User: A tyrosine on a target loop stands out at this site on a thioredoxin-like fold domain-containing protein from Aeribacillus.

Target: MDLIQTMTKDLPWLNVPKNGHDFPSSNRLLFYFWSISCPYCSELTDQLLEETVNLETFHVIAVHVPYTAEEKSLELVKTRVEEKKITIPVVLDQNYEIAQSFGIQGIPAFCLVNQQMKKELLTMGEEGFHKMMKKIKQLK

Starting 68-residue minibinder: MEEIKRLQEEFYEELRRDGFSEGQVEDAAEFLNGAIKLLGDDPEQLLRHYRQAREYAEKKARERAAAQ

A model of the two together, with the target as the first chain:
Amino acid sequence: MDLIQTMTKDLPWLNVPKNGHDFPSSNRLLFYFWSISCPYCSELTDQLLEETVNLETFHVIAVHVPYTAEEKSLELVKTRVEEKKITIPVVLDQNYEIAQSFGIQGIPAFCLVNQQMKKELLTMGEEGFHKMMKKIKQLK
Amino acid sequence: MEEIKRLQEEFYEELRRDGFSEGQVEDAAEFLNGAIKLLGDDPEQLLRHYRQAREYAEKKARERAAAQ
Repeated sequence: MDLIQTMTKDLPWLNVPKNGHDFPSSNRLLFYFWSISCPYCSELTDQLLEETVNLETFHVIAVHVPYTAEEKSLELVKTRVEEKKITIPVVLDQNYEIAQSFGIQGIPAFCLVNQQMKKELLTMGEEGFHKMMKKIKQLK
Repeated sequence: MEEIKRLQEEFYEELRRDGFSEGQVEDAAEFLNGAIKLLGDDPEQLLRHYRQAREYAEKKARERAAAQ
């Protein structure tokens, strides 16, 4: 988990409780890269939340990447996150540094990492979402 | 890369011919560059990006008018 703290140093978070930077080391992490302006992300976000709401061995972290300088705003993203009733942790990747670190070339994107923060699966787009949900069901 | 920049300039000139202000063109350009960065520049994607960038610029113009 030190890598999460390093990657997110000085970045804003939403929906993060007082210990939101420390995720249990026994769980896998699913990173979901998205934007409030991404036309394909609205419906996929809803589906992701439905399919992951009760997972006990995974934690989902949404990584918001902005299209414009305005979309770096914590208040704008917070408003949209609240409108969509997104309750999972959201980190604002204001300068695209998290996405670059994971090798994300576009959105929506999904990266499953193990407890050592090594990538187990990286997928992209609607087809990638379904592949990732299938992978997660196999790992339950 | 030079081909994509040329197509973008043609898009901006189209907006100007359609009566968009320079501020609206700037808003469209910011959105378009973000969309290309995040979703790519394949021809089919690029057409969708142009449409969305235009709509974004129109939305921003309405927001500015409402704030006055």

How should I read the comparisons?

Reply: Every structure and binding outcome here is computed, not measured. Each candidate is compared with the template, the best design so far. The tyrosine is the target's Y67, and mutations are always in the binder.

User: G34 in helix 2 grazes target Y67, and K59 in helix 3 lies near the like-charged target R80. Is G34->L + K59->T worth pursuing?

Reply: No, it's predicted to bind worse, with no reliable pose. Leucine may crowd Y67, outweighing any relief of charge repulsion.

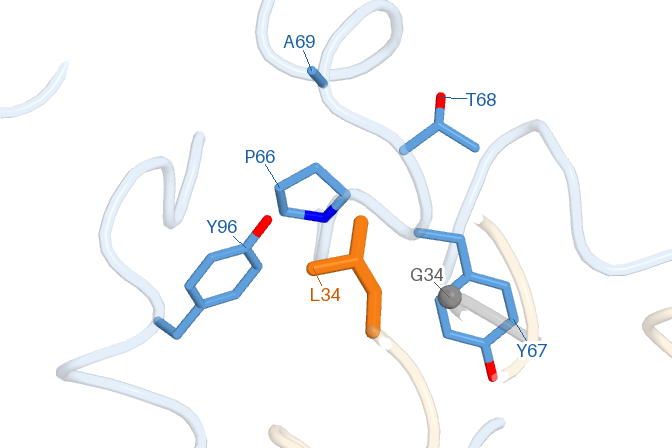
G34->L near target Y67, T68 and Y96, with the old side chain gray, the new one orange and target residues blue. Here and below, any dashes link polar atoms that lie close in one sampled model; only those that persist from model to model count as bonds in the text.

User: In helix 2, F31 rests against target S37, Y67 and T68, and A35 against Y67. How does F31->H + A35->P look?

Reply: Poor; predicted binding deteriorates and the placement is uncertain. Histidine is more polar than phenylalanine, and proline tends to break helices, so either could be responsible.

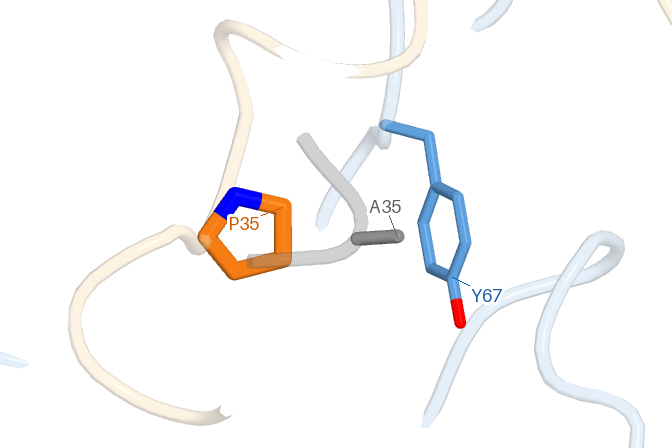
A35->P beside target Y67, overlaid on the template's pose.

User: Binder K37, also in helix 2, touches target Y96. Is the effect of F31->I + G34->I + K37->Y on affinity positive, negative or null?

Reply: Negative, as modelled, with no convincing complex. Losing the flat ring while adding bulk nearby may spoil the fit around Y67.

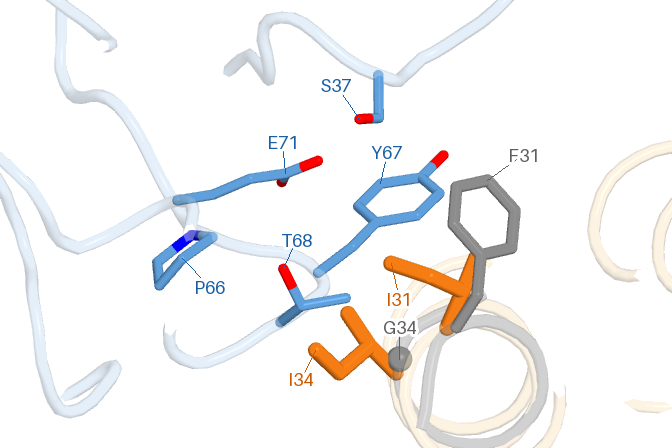
F31->I + G34->I near target S37, Y67 and T68, overlaid on the template's pose.

User: E30 in helix 2 touches target T68 and hydrogen-bonds to the A69 backbone, while Q52 in helix 3 brushes target S37 and P39. Assume E30->K + Q52->S. Is binding predicted to drop?

Reply: Yes, and no dependable pose emerges. Lysine cannot accept a backbone NH's hydrogen bond as glutamate can, which may contribute.

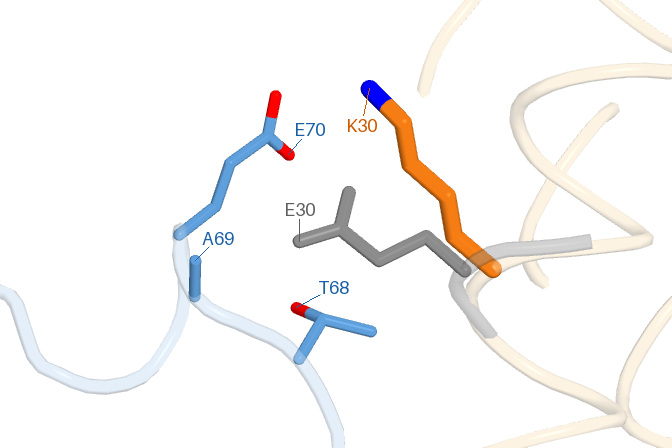
E30->K beside target T68, A69 and E70.

User: At those same contacts with target A69 and Y96, is E30->D + K37->S worth pursuing?

Reply: Yes, it's predicted to bind far better and becomes the template. Both residues keep their contacts, but the pose shifts. Binder G34 gains a backbone-to-backbone hydrogen bond with target Y67, L38's backbone bonds to target Q100, and L39 meets target Q105. L38 and L39 both leave target I107. Shorter side chains may let helix 2 settle closer, though neither mutation can be credited alone.

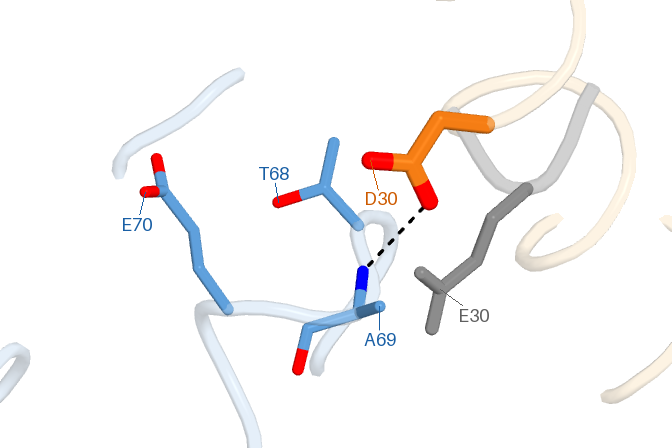
E30->D beside target T68, A69 and E70.

User: F31 and A35 lie against target Y67, and L39 now against Q105. How does F31->L + A35->G + L39->M look?

Reply: Poor; predicted binding deteriorates sharply, with no trustworthy pose. Leucine lacks the aromatic face, and glycine may loosen the helix.

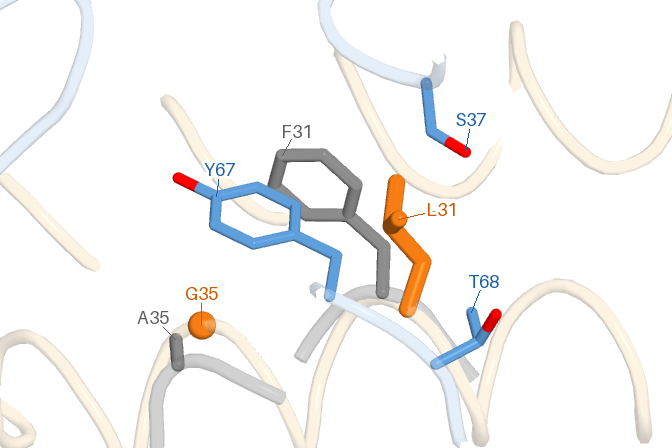
F31->L + A35->G near target S37, Y67 and T68.

User: Binder S37 touches target Y96, and Y56 in helix 3 covers target S37 and T68. Which way does S37->F + Y56->L move affinity?

Reply: Strongly downward in the prediction, which finds no clear placement. A ring at 37 may be too bulky, and leucine may not span the tyrosine's patch.

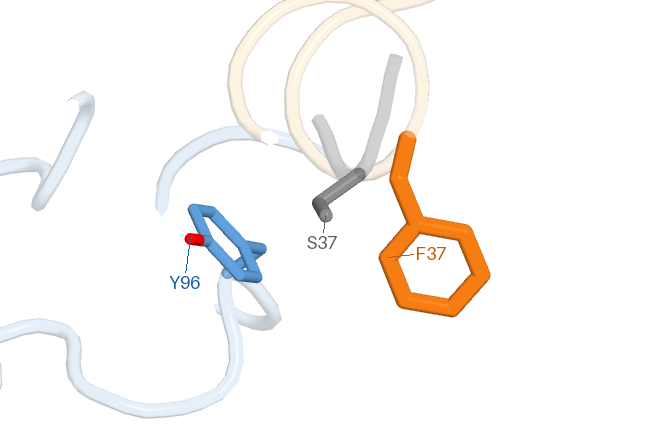
Binder S37->F beside target Y96, overlaid on the template's pose.

User: R51 in helix 3 skims target Y40. Assume R51->F + Y56->T, again replacing the ring on target T68. Is binding predicted to drop?

Reply: Yes, steeply, and the pose is unresolved. Since R51 contributes little contact, losing Y56's packing is the likelier cause.

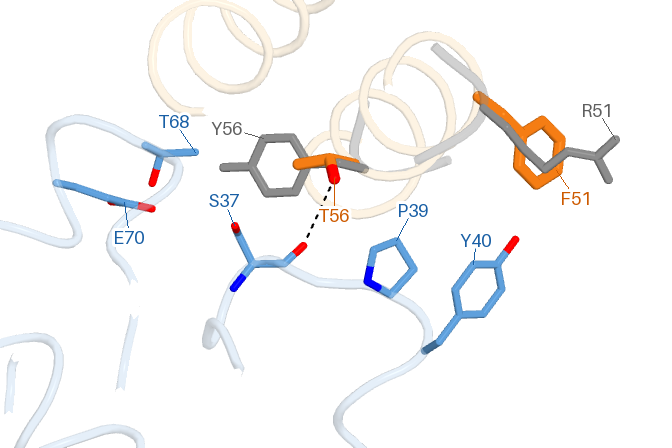
R51->F + Y56->T near target S37, Y40 and T68.

User: In helix 3, H49 hydrogen-bonds to target Y67, Q52 to the I107 backbone and E55 to Y40. Q52 and E55 also touch target P39. Is H49->V + Q52->W + E55->V worth pursuing?

Reply: No, it's predicted to bind far worse, without a credible pose. Valines cannot make those side-chain hydrogen bonds, and tryptophan may not fit.

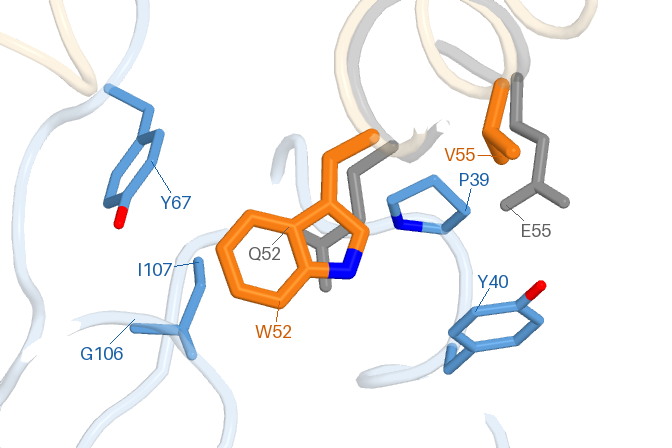
Q52->W + E55->V near target P39, Y40 and I107, overlaid on the template's pose.

User: F31 lies on target S37, Y67 and T68, while L39 and helix 3's Q45 touch target Q105. How does F31->Y + L39->Y + Q45->A look?

Reply: Promising: predicted binding improves, and this becomes the template. Y31 keeps the old contacts and adds target C38 and P39. Binder Y39 lies along target I104, Q105 and G106, hydrogen-bonding to Y67 and the G106 backbone. A45 makes no lasting contact, but binder R48 now bonds to the Q105 backbone and Q52 meets target Y40. Tyrosine's ring and hydroxyl plausibly suit these partly polar loops, although the mutations' shares are unknown.

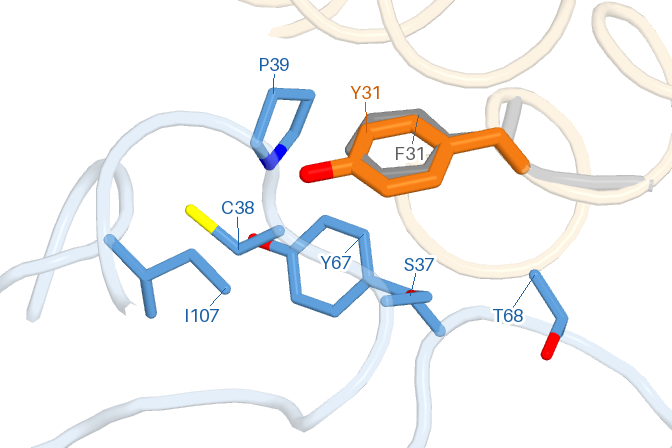
F31->Y among target S37, C38, P39, Y67 and T68.

User: D30 bonds to the target's A69 backbone, and Q52 to its I107 backbone. Is the effect of D30->F + Q52->I positive, negative or null?

Reply: Strongly negative, as computed, with no reliable pose. Neither hydrophobic side chain can supply those bonds, which probably matters.

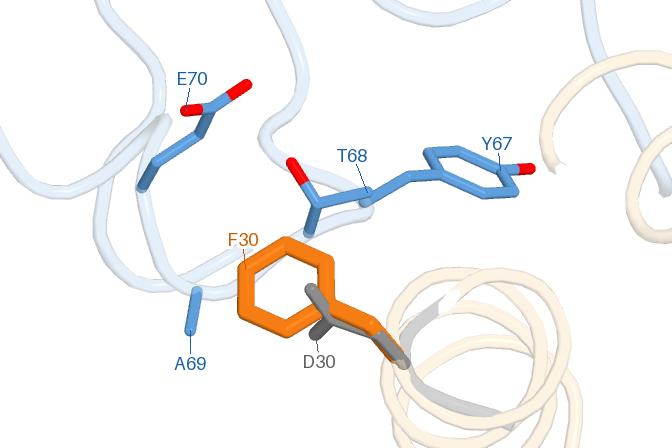
D30->F near target T68, A69 and E70, overlaid on the template's pose.

User: L38 in helix 2 nestles against target Y67 and Y96. Assume D30->L + L38->Y, again replacing A69's partner. Is binding predicted to drop?

Reply: Yes, by a lot, and the placement is doubtful. Leucine forfeits the aspartate's hydrogen bond, and tyrosine may overfill L38's space.

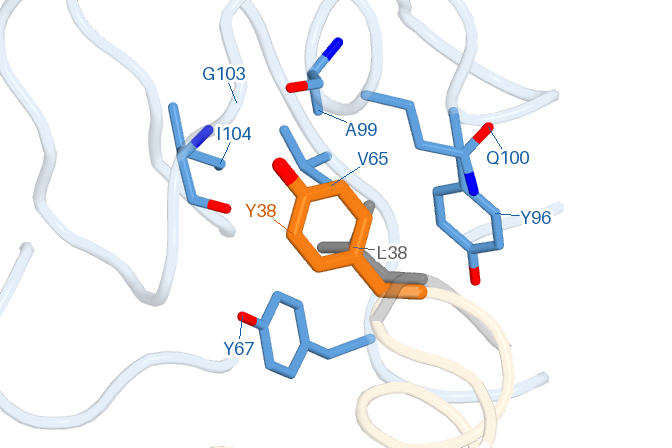
L38->Y among target V65, Y67, Y96 and Q100, overlaid on the template's pose.

User: E55 rests on target P39 and Y40, and Y56 on target S37 and T68. Is E55->M + Y56->S worth pursuing?

Reply: No, it's predicted to bind far worse. M55 keeps its contacts, while S56 trades the ring's packing for a hydrogen bond to the target's S37 backbone. Binder Y31 loses target C38, binder S37 loses Y96, and Y39 loses its G106 bond. Gains elsewhere, including packing on Y67, apparently cannot compensate. The missing ring is the likelier culprit.

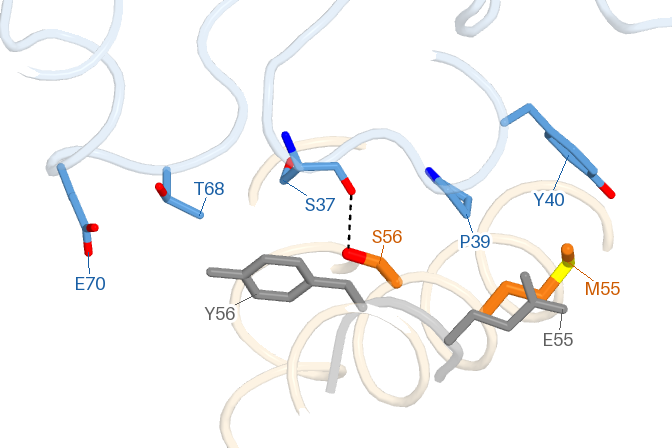
E55->M + Y56->S near target S37, P39, Y40 and T68.

User: Y31 bridges the target loops carrying C38 and Y67, and binder S37 touches Y96. How does Y31->V + S37->Y look?

Reply: Poor; predicted binding falls heavily, with no convincing complex. Valine is probably too short to bridge the loops, and a ring at 37 may again crowd the site.

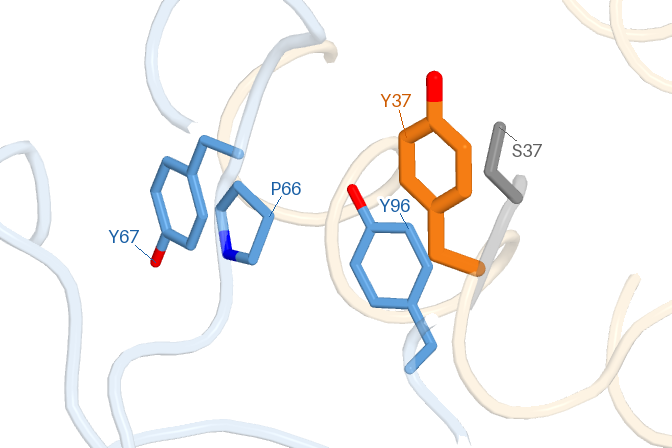
Binder S37->Y near target P66, Y67 and Y96.

User: Binder I36 in helix 2 has no stable target contact, and E55 lies on target P39 and Y40. What does I36->V + E55->L do to affinity?

Reply: The predicted effect is positive, making this the template. V36 still makes no lasting contact, and L55 keeps the same partners. Leucine may suit the proline and tyrosine rings better than a charge does. Methionine here came in a losing candidate, but that one also lacked Y56. An indirect effect of V36 remains possible.

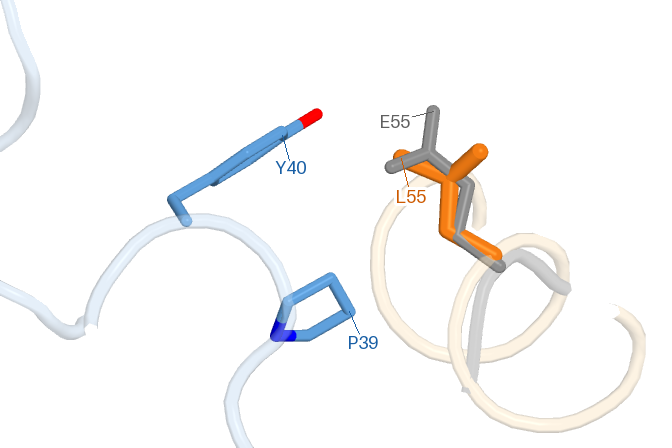
E55->L against target P39 and Y40.

User: D30 bonds to the target's A69 backbone, R48 to its Q105 backbone, and R51 grazes Y40. Assume D30->Q + R48->Q + R51->Y. Is binding predicted to drop?

Reply: Yes, greatly. Both hydrogen bonds vanish, all the new side chains only brush the target, and Y31 loses target T68. Binder L38 gains target V65 and Y39 gains packing on G106, but these seem poor substitutes for the polar anchors.

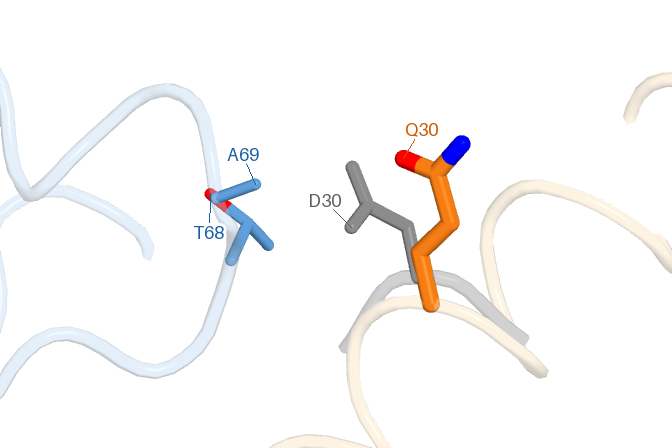
D30->Q beside target T68 and A69.

User: Which design is best overall, and what does this target want?

Reply: The best carries E30->D + F31->Y + I36->V + K37->S + L39->Y + Q45->A + E55->L. It is predicted to bind far better than the start, with a confidently modelled interface.

Its sequence: MEEIKRLQEEFYEELRRDGFSEGQVEDAADYLNGAVSLYGDDPEALLRHYRQARLYAEKKARERAAAQ

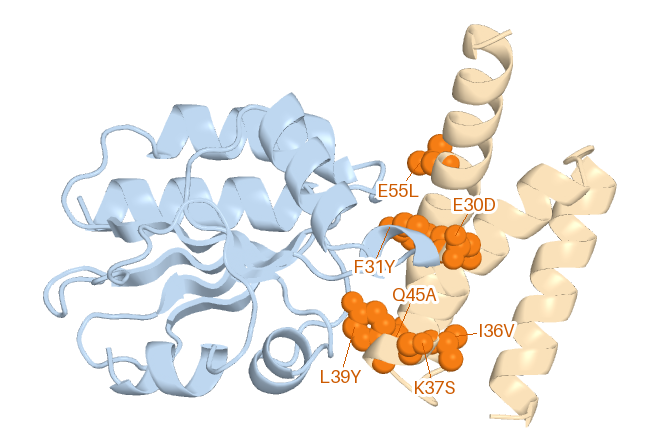
The final complex, with the target pale blue, the binder pale orange and side chains that differ from the start as orange spheres.

The predictions favor surrounding target Y67, with binder Y31, A35 and L38 packing against it and Y39 and H49 hydrogen-bonding to it. They favor a short acid at binder position 30 for the A69 backbone, a small residue at 37 beside Y96, and glycine at 34, where helix 2 comes close. On helix 3, they favor R48 and Q52 for the target's Q105 and I107 backbones, leucine at 55 on P39 and Y40, and tyrosine at 56 on target S37 and T68.

They disfavor losing the acid at 30 or the large rings at 31 and 56, adding bulk at 34, 37 or 38, and putting proline or glycine at 35. Since every candidate combines mutations, each single-position preference remains an inference.